# Mutational analysis of a minibinder against a NusG-like domain protein

The target was the NusG-like N-terminal domain-containing protein from Azospirillum.

Target sequence: MTAMLTSPPTDLPTLDGKVWHVAVVKPQVQCRKIATDALRRRGYAVLMPMCRELLTRSGRAETVERPLFGRYFFVGVGPWQDAWDLRWCPGIQHLTLDARRRPITVPVDVLRAIVDRMEADGGAVDLRPREPVPAFRPGQAVEVLQGPFAGFPGLFEVDEGKRVRVLVSLFGRETVVKVSAHGIVAGN

Starting binder sequence: MDILKILEKELEEKLKEVFGRKDKNKYKDYKELKDFLDEFPKKYKVNDEIRDNIFLYKLPFIIYFIIN

Predicted starting complex, target first:
Amino acid sequence: MTAMLTSPPTDLPTLDGKVWHVAVVKPQVQCRKIATDALRRRGYAVLMPMCRELLTRSGRAETVERPLFGRYFFVGVGPWQDAWDLRWCPGIQHLTLDARRRPITVPVDVLRAIVDRMEADGGAVDLRPREPVPAFRPGQAVEVLQGPFAGFPGLFEVDEGKRVRVLVSLFGRETVVKVSAHGIVAGN
Amino acid sequence: MDILKILEKELEEKLKEVFGRKDKNKYKDYKELKDFLDEFPKKYKVNDEIRDNIFLYKLPFIIYFIIN
């Protein structure tokens, strides 16, 4: 039986009653799981926030999930534990220190904001654009929905605010027209 | 050379640039700030102390994005 049954947390940790510090995972791929598993076995609370981002590869956007802060994550230490012992956990590179060389502390309210957003977003902070992105890129095919060129295919040229310039093909010739930004739609 | 002072100065200038614009797009604002911080270690030779400070700046930026 692998550690998988004891490893992937589906629940976020309880934040209260602990002092929260920042630890850094070693850069090797396996060290994230090694570190988080070892910390949990030792009774530390672990919060490694995840995010969803758009990643563009070869002109195609894909949603990926990754740690929000890369190799940096949060460890909750009980009042009977010593935060310095975190340095010796397998997979831990170091602790993030303050100006007095003490492990920094992160206010619970900061962590709660992140956790609340993760929960609202379905388990990871959604960093993808929420607002309607201007849907069109220069040269993108569009269809005009309104005005004297309604029904015509065209090529998006530029966003000028409330209006956009679209190149419309008429009998093999391109004509620039200005239409409402709401008067075009993605074409084929 | 005090790399931390350079980071603080360049970050202050970047904040003025990003938050001085009239367009309002929190994703774009956050993305530019994050990209600036991710690119900083490529321009300068940094140690763990500097990398840790870069992380400490990223934390309030994400909080700004998620609660505003």

All structures and mutational effects were computational predictions, and none was confirmed by experiment.

## 1. Y30H/K34E/F55Y/F65V

Binder Y30 and F65 lay against target L127, K34 grazed target E53, and F55, in helix 3, nestled among target V22, F69, Y72 and F74. Introduced into the starting sequence, Y30H/K34E/F55Y/F65V produced a large loss in predicted binding. No reliable complex emerged. A hydroxyl in the hydrophobic pocket or an acid beside E53 could have contributed, but neither was isolated.

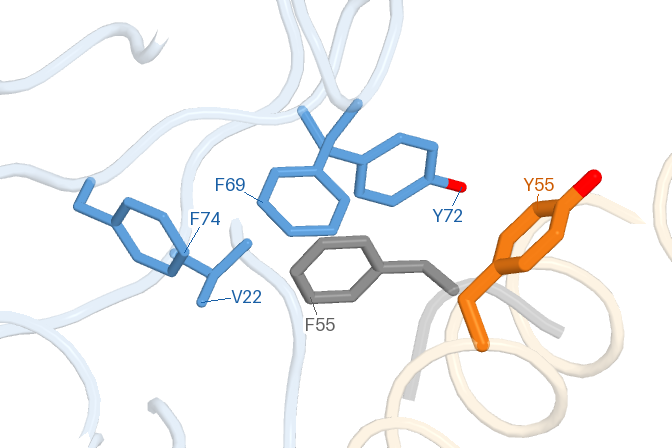
F55Y overlaid on the earlier pose near target V22, F69, Y72 and F74, with the old side chain gray, the new one orange and target residues blue. The close-ups each come from a single predicted structure, whose polar contacts are dashed; the text goes by what most predictions agree on, which may be fewer bonds.

## 2. Y27N

Binder Y27, in helix 2, rested on target R128 and P129. The Y27N variant was predicted to bind worse and was dropped. The pose shifted, and N27 only brushed target R128 and R130, suggesting that a small amide could not replace the ring's broad surface.

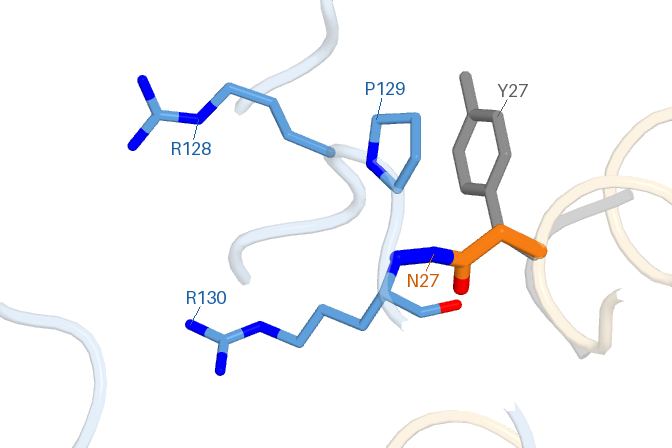
Y27N near target R128, P129 and R130, with the old binder overlaid on the new pose.

## 3. F65Y

Binder F65, in helix 3, contacted target L127. F65Y raised predicted affinity, and this design became the parent sequence. Y65 kept that packing and hydrogen-bonded to the L127 backbone, so the hydroxyl probably added a polar anchor without sacrificing the ring. In the shifted pose, binder L56 gained target T96 and I66 lost target A113.

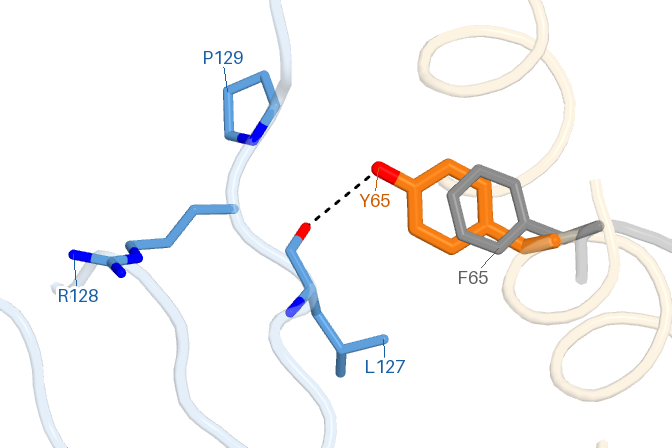
F65Y near target L127, R128 and P129, with the old binder overlaid on the new pose.

## 4. K16N/D48I/F55K/I67P

Binder D48 hydrogen-bonded to target Q93 and touched H94, F55 filled its pocket, I67 met target A113, and K16 had no stable partner. The mutant was predicted to bind far more weakly than the parent sequence. It could not be placed reliably. Burying a charge at 55, removing the D48 hydrogen bond and putting proline in a helix were all plausible causes.

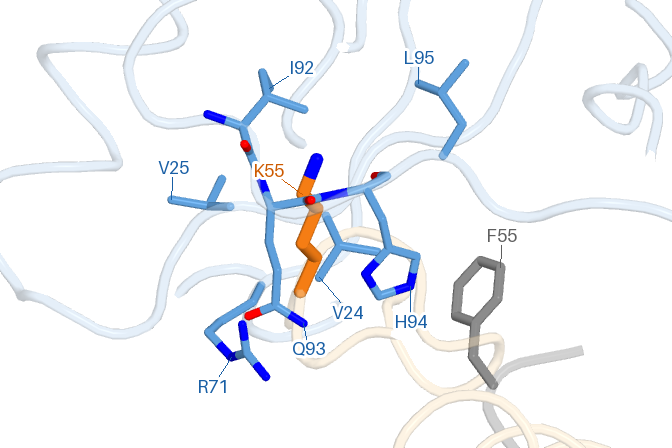
F55K overlaid on the earlier pose near target V24, R71, Q93, H94 and L95.

## 5. Y64K

Binder Y64, in helix 3, lay against target F149. The modelled interaction suffered greatly with Y64K. K64 found no lasting contact, and in the shifted pose binder I62 left target L68 and Y65 left target L127. New contacts from binder Y27 to target L127 and I67 to target R117 did not compensate. The ring may have helped orient the helix.

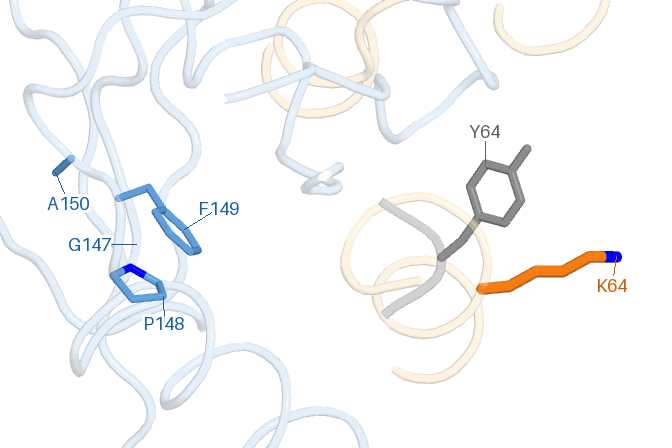
Y64K near target G147, P148, F149 and A150.

## 6. E8L/F55A/P60K/I62P

Binder F55 occupied its pocket, P60 touched target L167, I62 covered target L68 and F69, and E8 made no consistent contact. Together, the mutations produced a large loss in predicted binding. No credible pose remained. Alanine would leave the pocket mostly empty and proline at 62 could disrupt helix 3, although these effects were not separated.

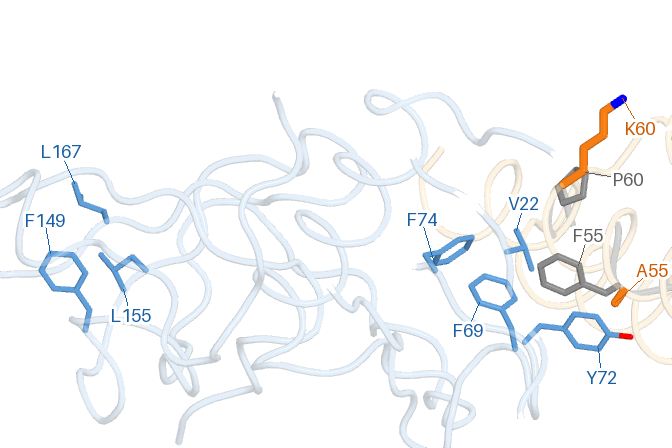
F55A/P60K near target V22, F69, Y72, F74, F149 and L167.

## 7. Y27N

In the parent sequence, now carrying F65Y, binder Y27 rested on target P129. The Y27N variant was predicted to bind far worse and was discarded. N27 held no contact, the pose moved, and binder Y65 lost its hydrogen bond to target L127. As in design 2, the ring appeared to brace helix 2 against this loop.

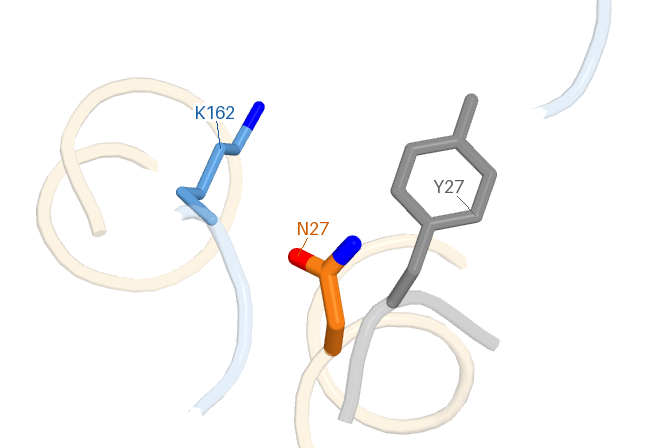
Y27N near target K162, with the old binder overlaid on the new pose.

## 8. R21K

Binder R21, in a loop, had no stable target contact. R21K lowered predicted affinity. K21 was equally unengaged, but the pose shifted: binder Y65 lost its hydrogen bond to target L127, while the I66 backbone gained one to target K162. Contacts at position 21 did not explain the result.

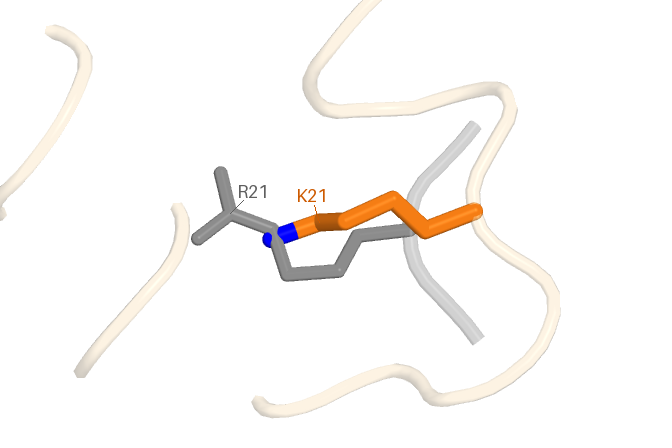
R21K, with no target residue close enough to be drawn.

## 9. N25D/D52S/I63M/N68I

Binder D52 hydrogen-bonded to target Y72 and H94 and touched T96, while I63 met target V110 and I114. Binder loop residues N25 and N68 had no regular partners. This design was predicted to bind much more weakly than the parent sequence. No dependable complex formed. Serine may have been too short for the D52 hydrogen bonds, but the other mutations could also have mattered.

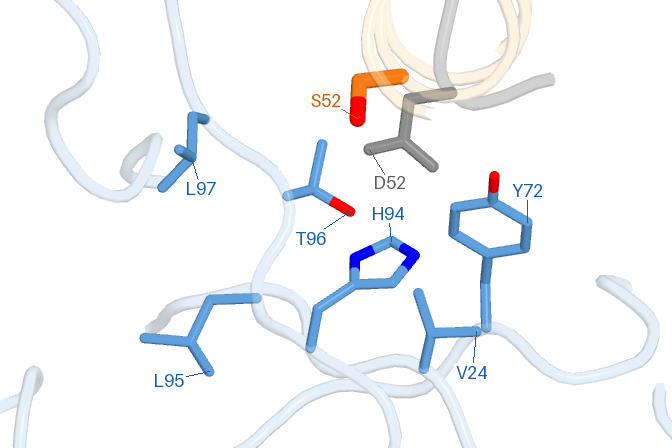
D52S near target Y72, H94, L95 and T96.

## 10. E8Q/K24E/I62R/Y65W

Binder I62 covered target L68 and F69, Y65 engaged target L127, and E8 and K24 lacked stable contacts. The modelled interaction suffered severely. In a different pose, R62 touched F69 and hydrogen-bonded to the L68 backbone, while W65, Q8 and E24 held no contacts. A charge on this hydrophobic patch and the loss of the tyrosine were both possible causes.

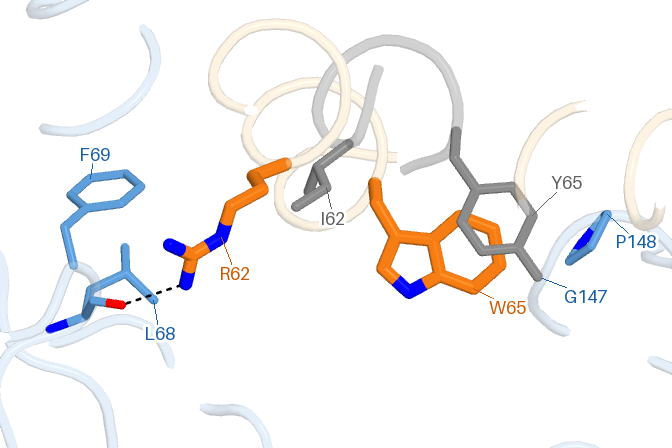
I62R/Y65W near target L68, F69, G147 and P148, with the old binder overlaid on the new pose.

## 11. L33F

Binder L33, in helix 2, made no persistent target contact. Introduced into the parent sequence, L33F produced a loss in predicted binding. F33 gained no partner, and the shifted pose lacked the hydrogen bond from binder Y65 to target L127. Direct contacts offered no explanation, though the bulkier ring may have disturbed the binder's own packing.

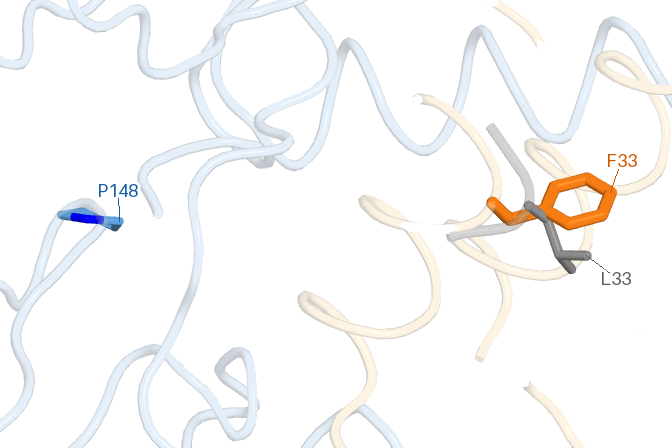
L33F near target P148.

## 12. D52E/F55V/L56M/I62F

All the mutated positions lay in helix 3. Binder D52 bonded to target Y72 and H94, F55 filled its pocket, L56 touched target T96, F171 and R173, and I62 covered target L68 and F69. The variant was predicted to bind far worse and was dropped. Its placement was unreliable, so no single mutation could be blamed. Glutamate may have been too long at 52, or valine too small at 55.

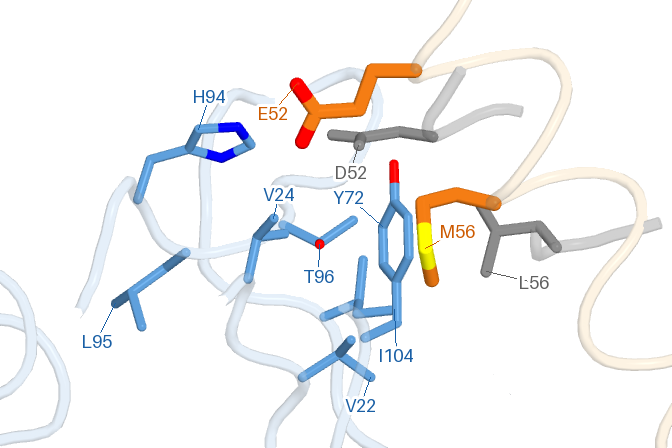
D52E/L56M near target V22, Y72, H94, T96 and I104.

## 13. E8M/E12D/Y30M/Y57E

Binder Y30 grazed target L127 and Y57 grazed target V168, while E8 and E12, in helix 1, had no stable partners. The mutations sharply lowered predicted affinity. The binder adopted another pose, with M30 against L127 and the other new residues unengaged. The loss of such light contacts did not readily explain so large an effect.

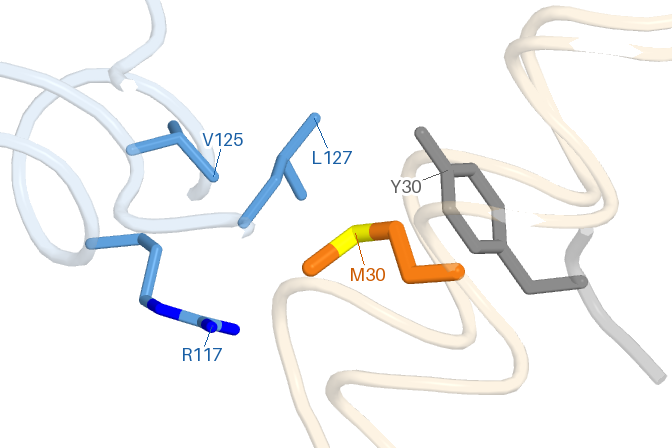
Y30M near target R117, V125 and L127.

## 14. D48S

Binder D48, in helix 3, hydrogen-bonded to target Q93 and lay against H94. The D48S design was predicted to bind more weakly than the parent sequence. S48 only skimmed H94, and binder Y64 picked up target R165 as the pose shifted. The shorter, neutral side chain probably could not reach Q93.

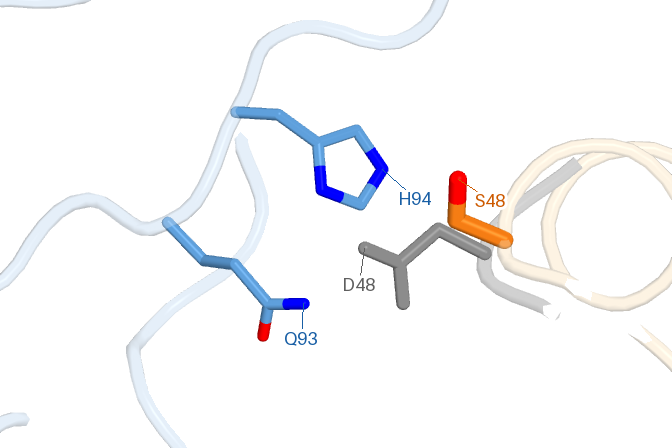
D48S near target Q93 and H94.

## 15. F19T/K24Q/Y57Q/Y64M

Binder F19 contacted target V179, Y57 brushed target V168, Y64 met target F149, and K24 had no regular partner. The modelled interaction suffered greatly. None of the new residues held a contact, and the shifted pose lost the hydrogen bond from binder Y65 to target L127. Removal of Y64 may have contributed, as in design 5, but F19 and Y57 also lost their rings.

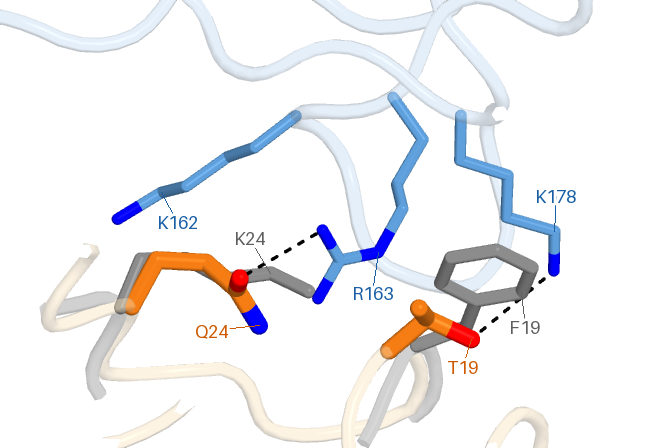
F19T/K24Q near target K162, R163 and K178, with the old binder overlaid on the new pose.

## 16. I66N

Binder I66, late in helix 3, packed against target I114 and R117, and its backbone hydrogen-bonded to R117. I66N produced a large loss in predicted binding. N66 kept the backbone bond but left I114 for L127. Binder Y65 lost target L127, and I67 moved onto target R117 and V125. The site therefore appeared to need a hydrophobic side chain.

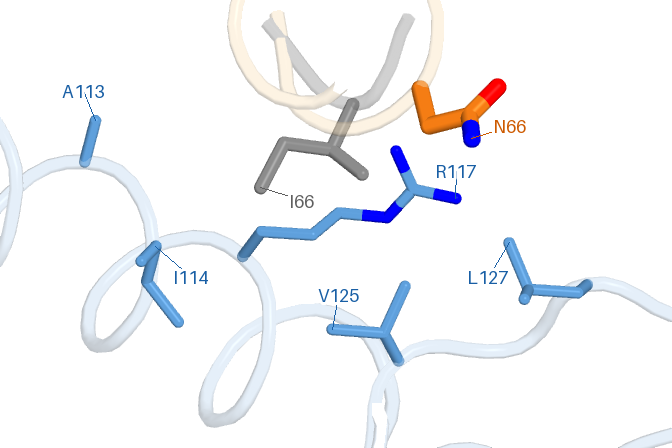
I66N near target A113, I114, R117, V125 and L127.

## 17. K5E/K31L/K34R/I62F

Binder I62 covered target L68 and F69, whereas K5, K31 and K34 had no stable contacts. The variant was predicted to bind better and was kept. R34 formed a salt bridge with target E53, and F62 extended its packing to target I114 and V125; E5 and L31 stayed unengaged. As the pose shifted, binder Y27 replaced Y65 in bonding to the target L127 backbone, L59 gained target F74, and I66 lost its backbone bond to target R117.

The salt bridge and fuller hydrophobic coverage were the likeliest contributors, though neither was isolated. The presence of I62F here suggested that the loss in design 12 involved its other mutations.

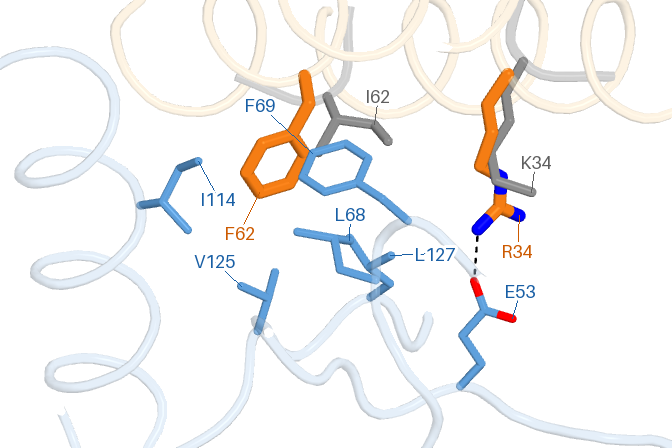
K34R/I62F near target E53, L68, F69, I114, V125 and L127.

## Best design and target preferences

Design 17, carrying K5E/K31L/K34R/I62F/F65Y, was the best overall. Its interface was modelled with confidence, and its predicted binding far exceeded that of the starting binder.

Final sequence: MDILEILEKELEEKLKEVFGRKDKNKYKDYLELRDFLDEFPKKYKVNDEIRDNIFLYKLPFFIYYIIN

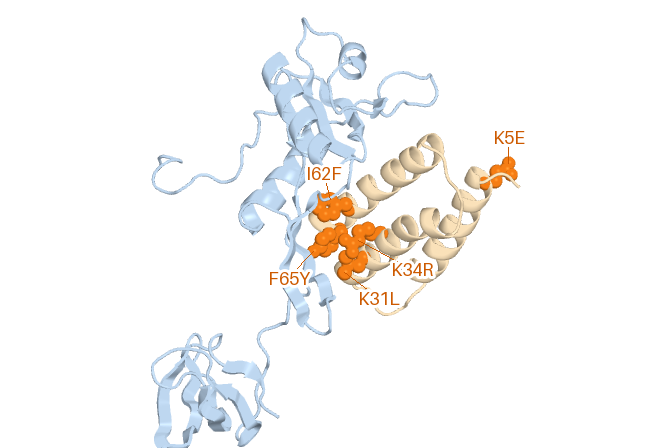
The final complex, with the target pale blue, the binder pale orange and side chains that differ from the start as orange spheres.

The predictions favored a hydrophobic face on binder helix 3. F55 sat among target V22, F69, Y72 and F74, followed by L59 on F69 and F74, F62 spanning L68 to V125, I63 on V110 and I114, and I66 on A113, I114 and R117. Polar anchors flanked this face: binder D48 bonded to target Q93, D52 to target Y72 and H94, and Y65, in the final pose, to target R117. On helix 2, the favored residues were aromatic Y27 and Y30 against target L127, with positively charged R34 facing target E53.

The predictions argued against small polar residues at binder positions 27, 48 and 66, and against lysine in place of Y64. Every design that replaced F55 or D52, or added proline to helix 3, lost a reliable pose, although always alongside other mutations. Even R21K and L33F lowered predicted binding, so positions without target contacts could not be assumed free to vary.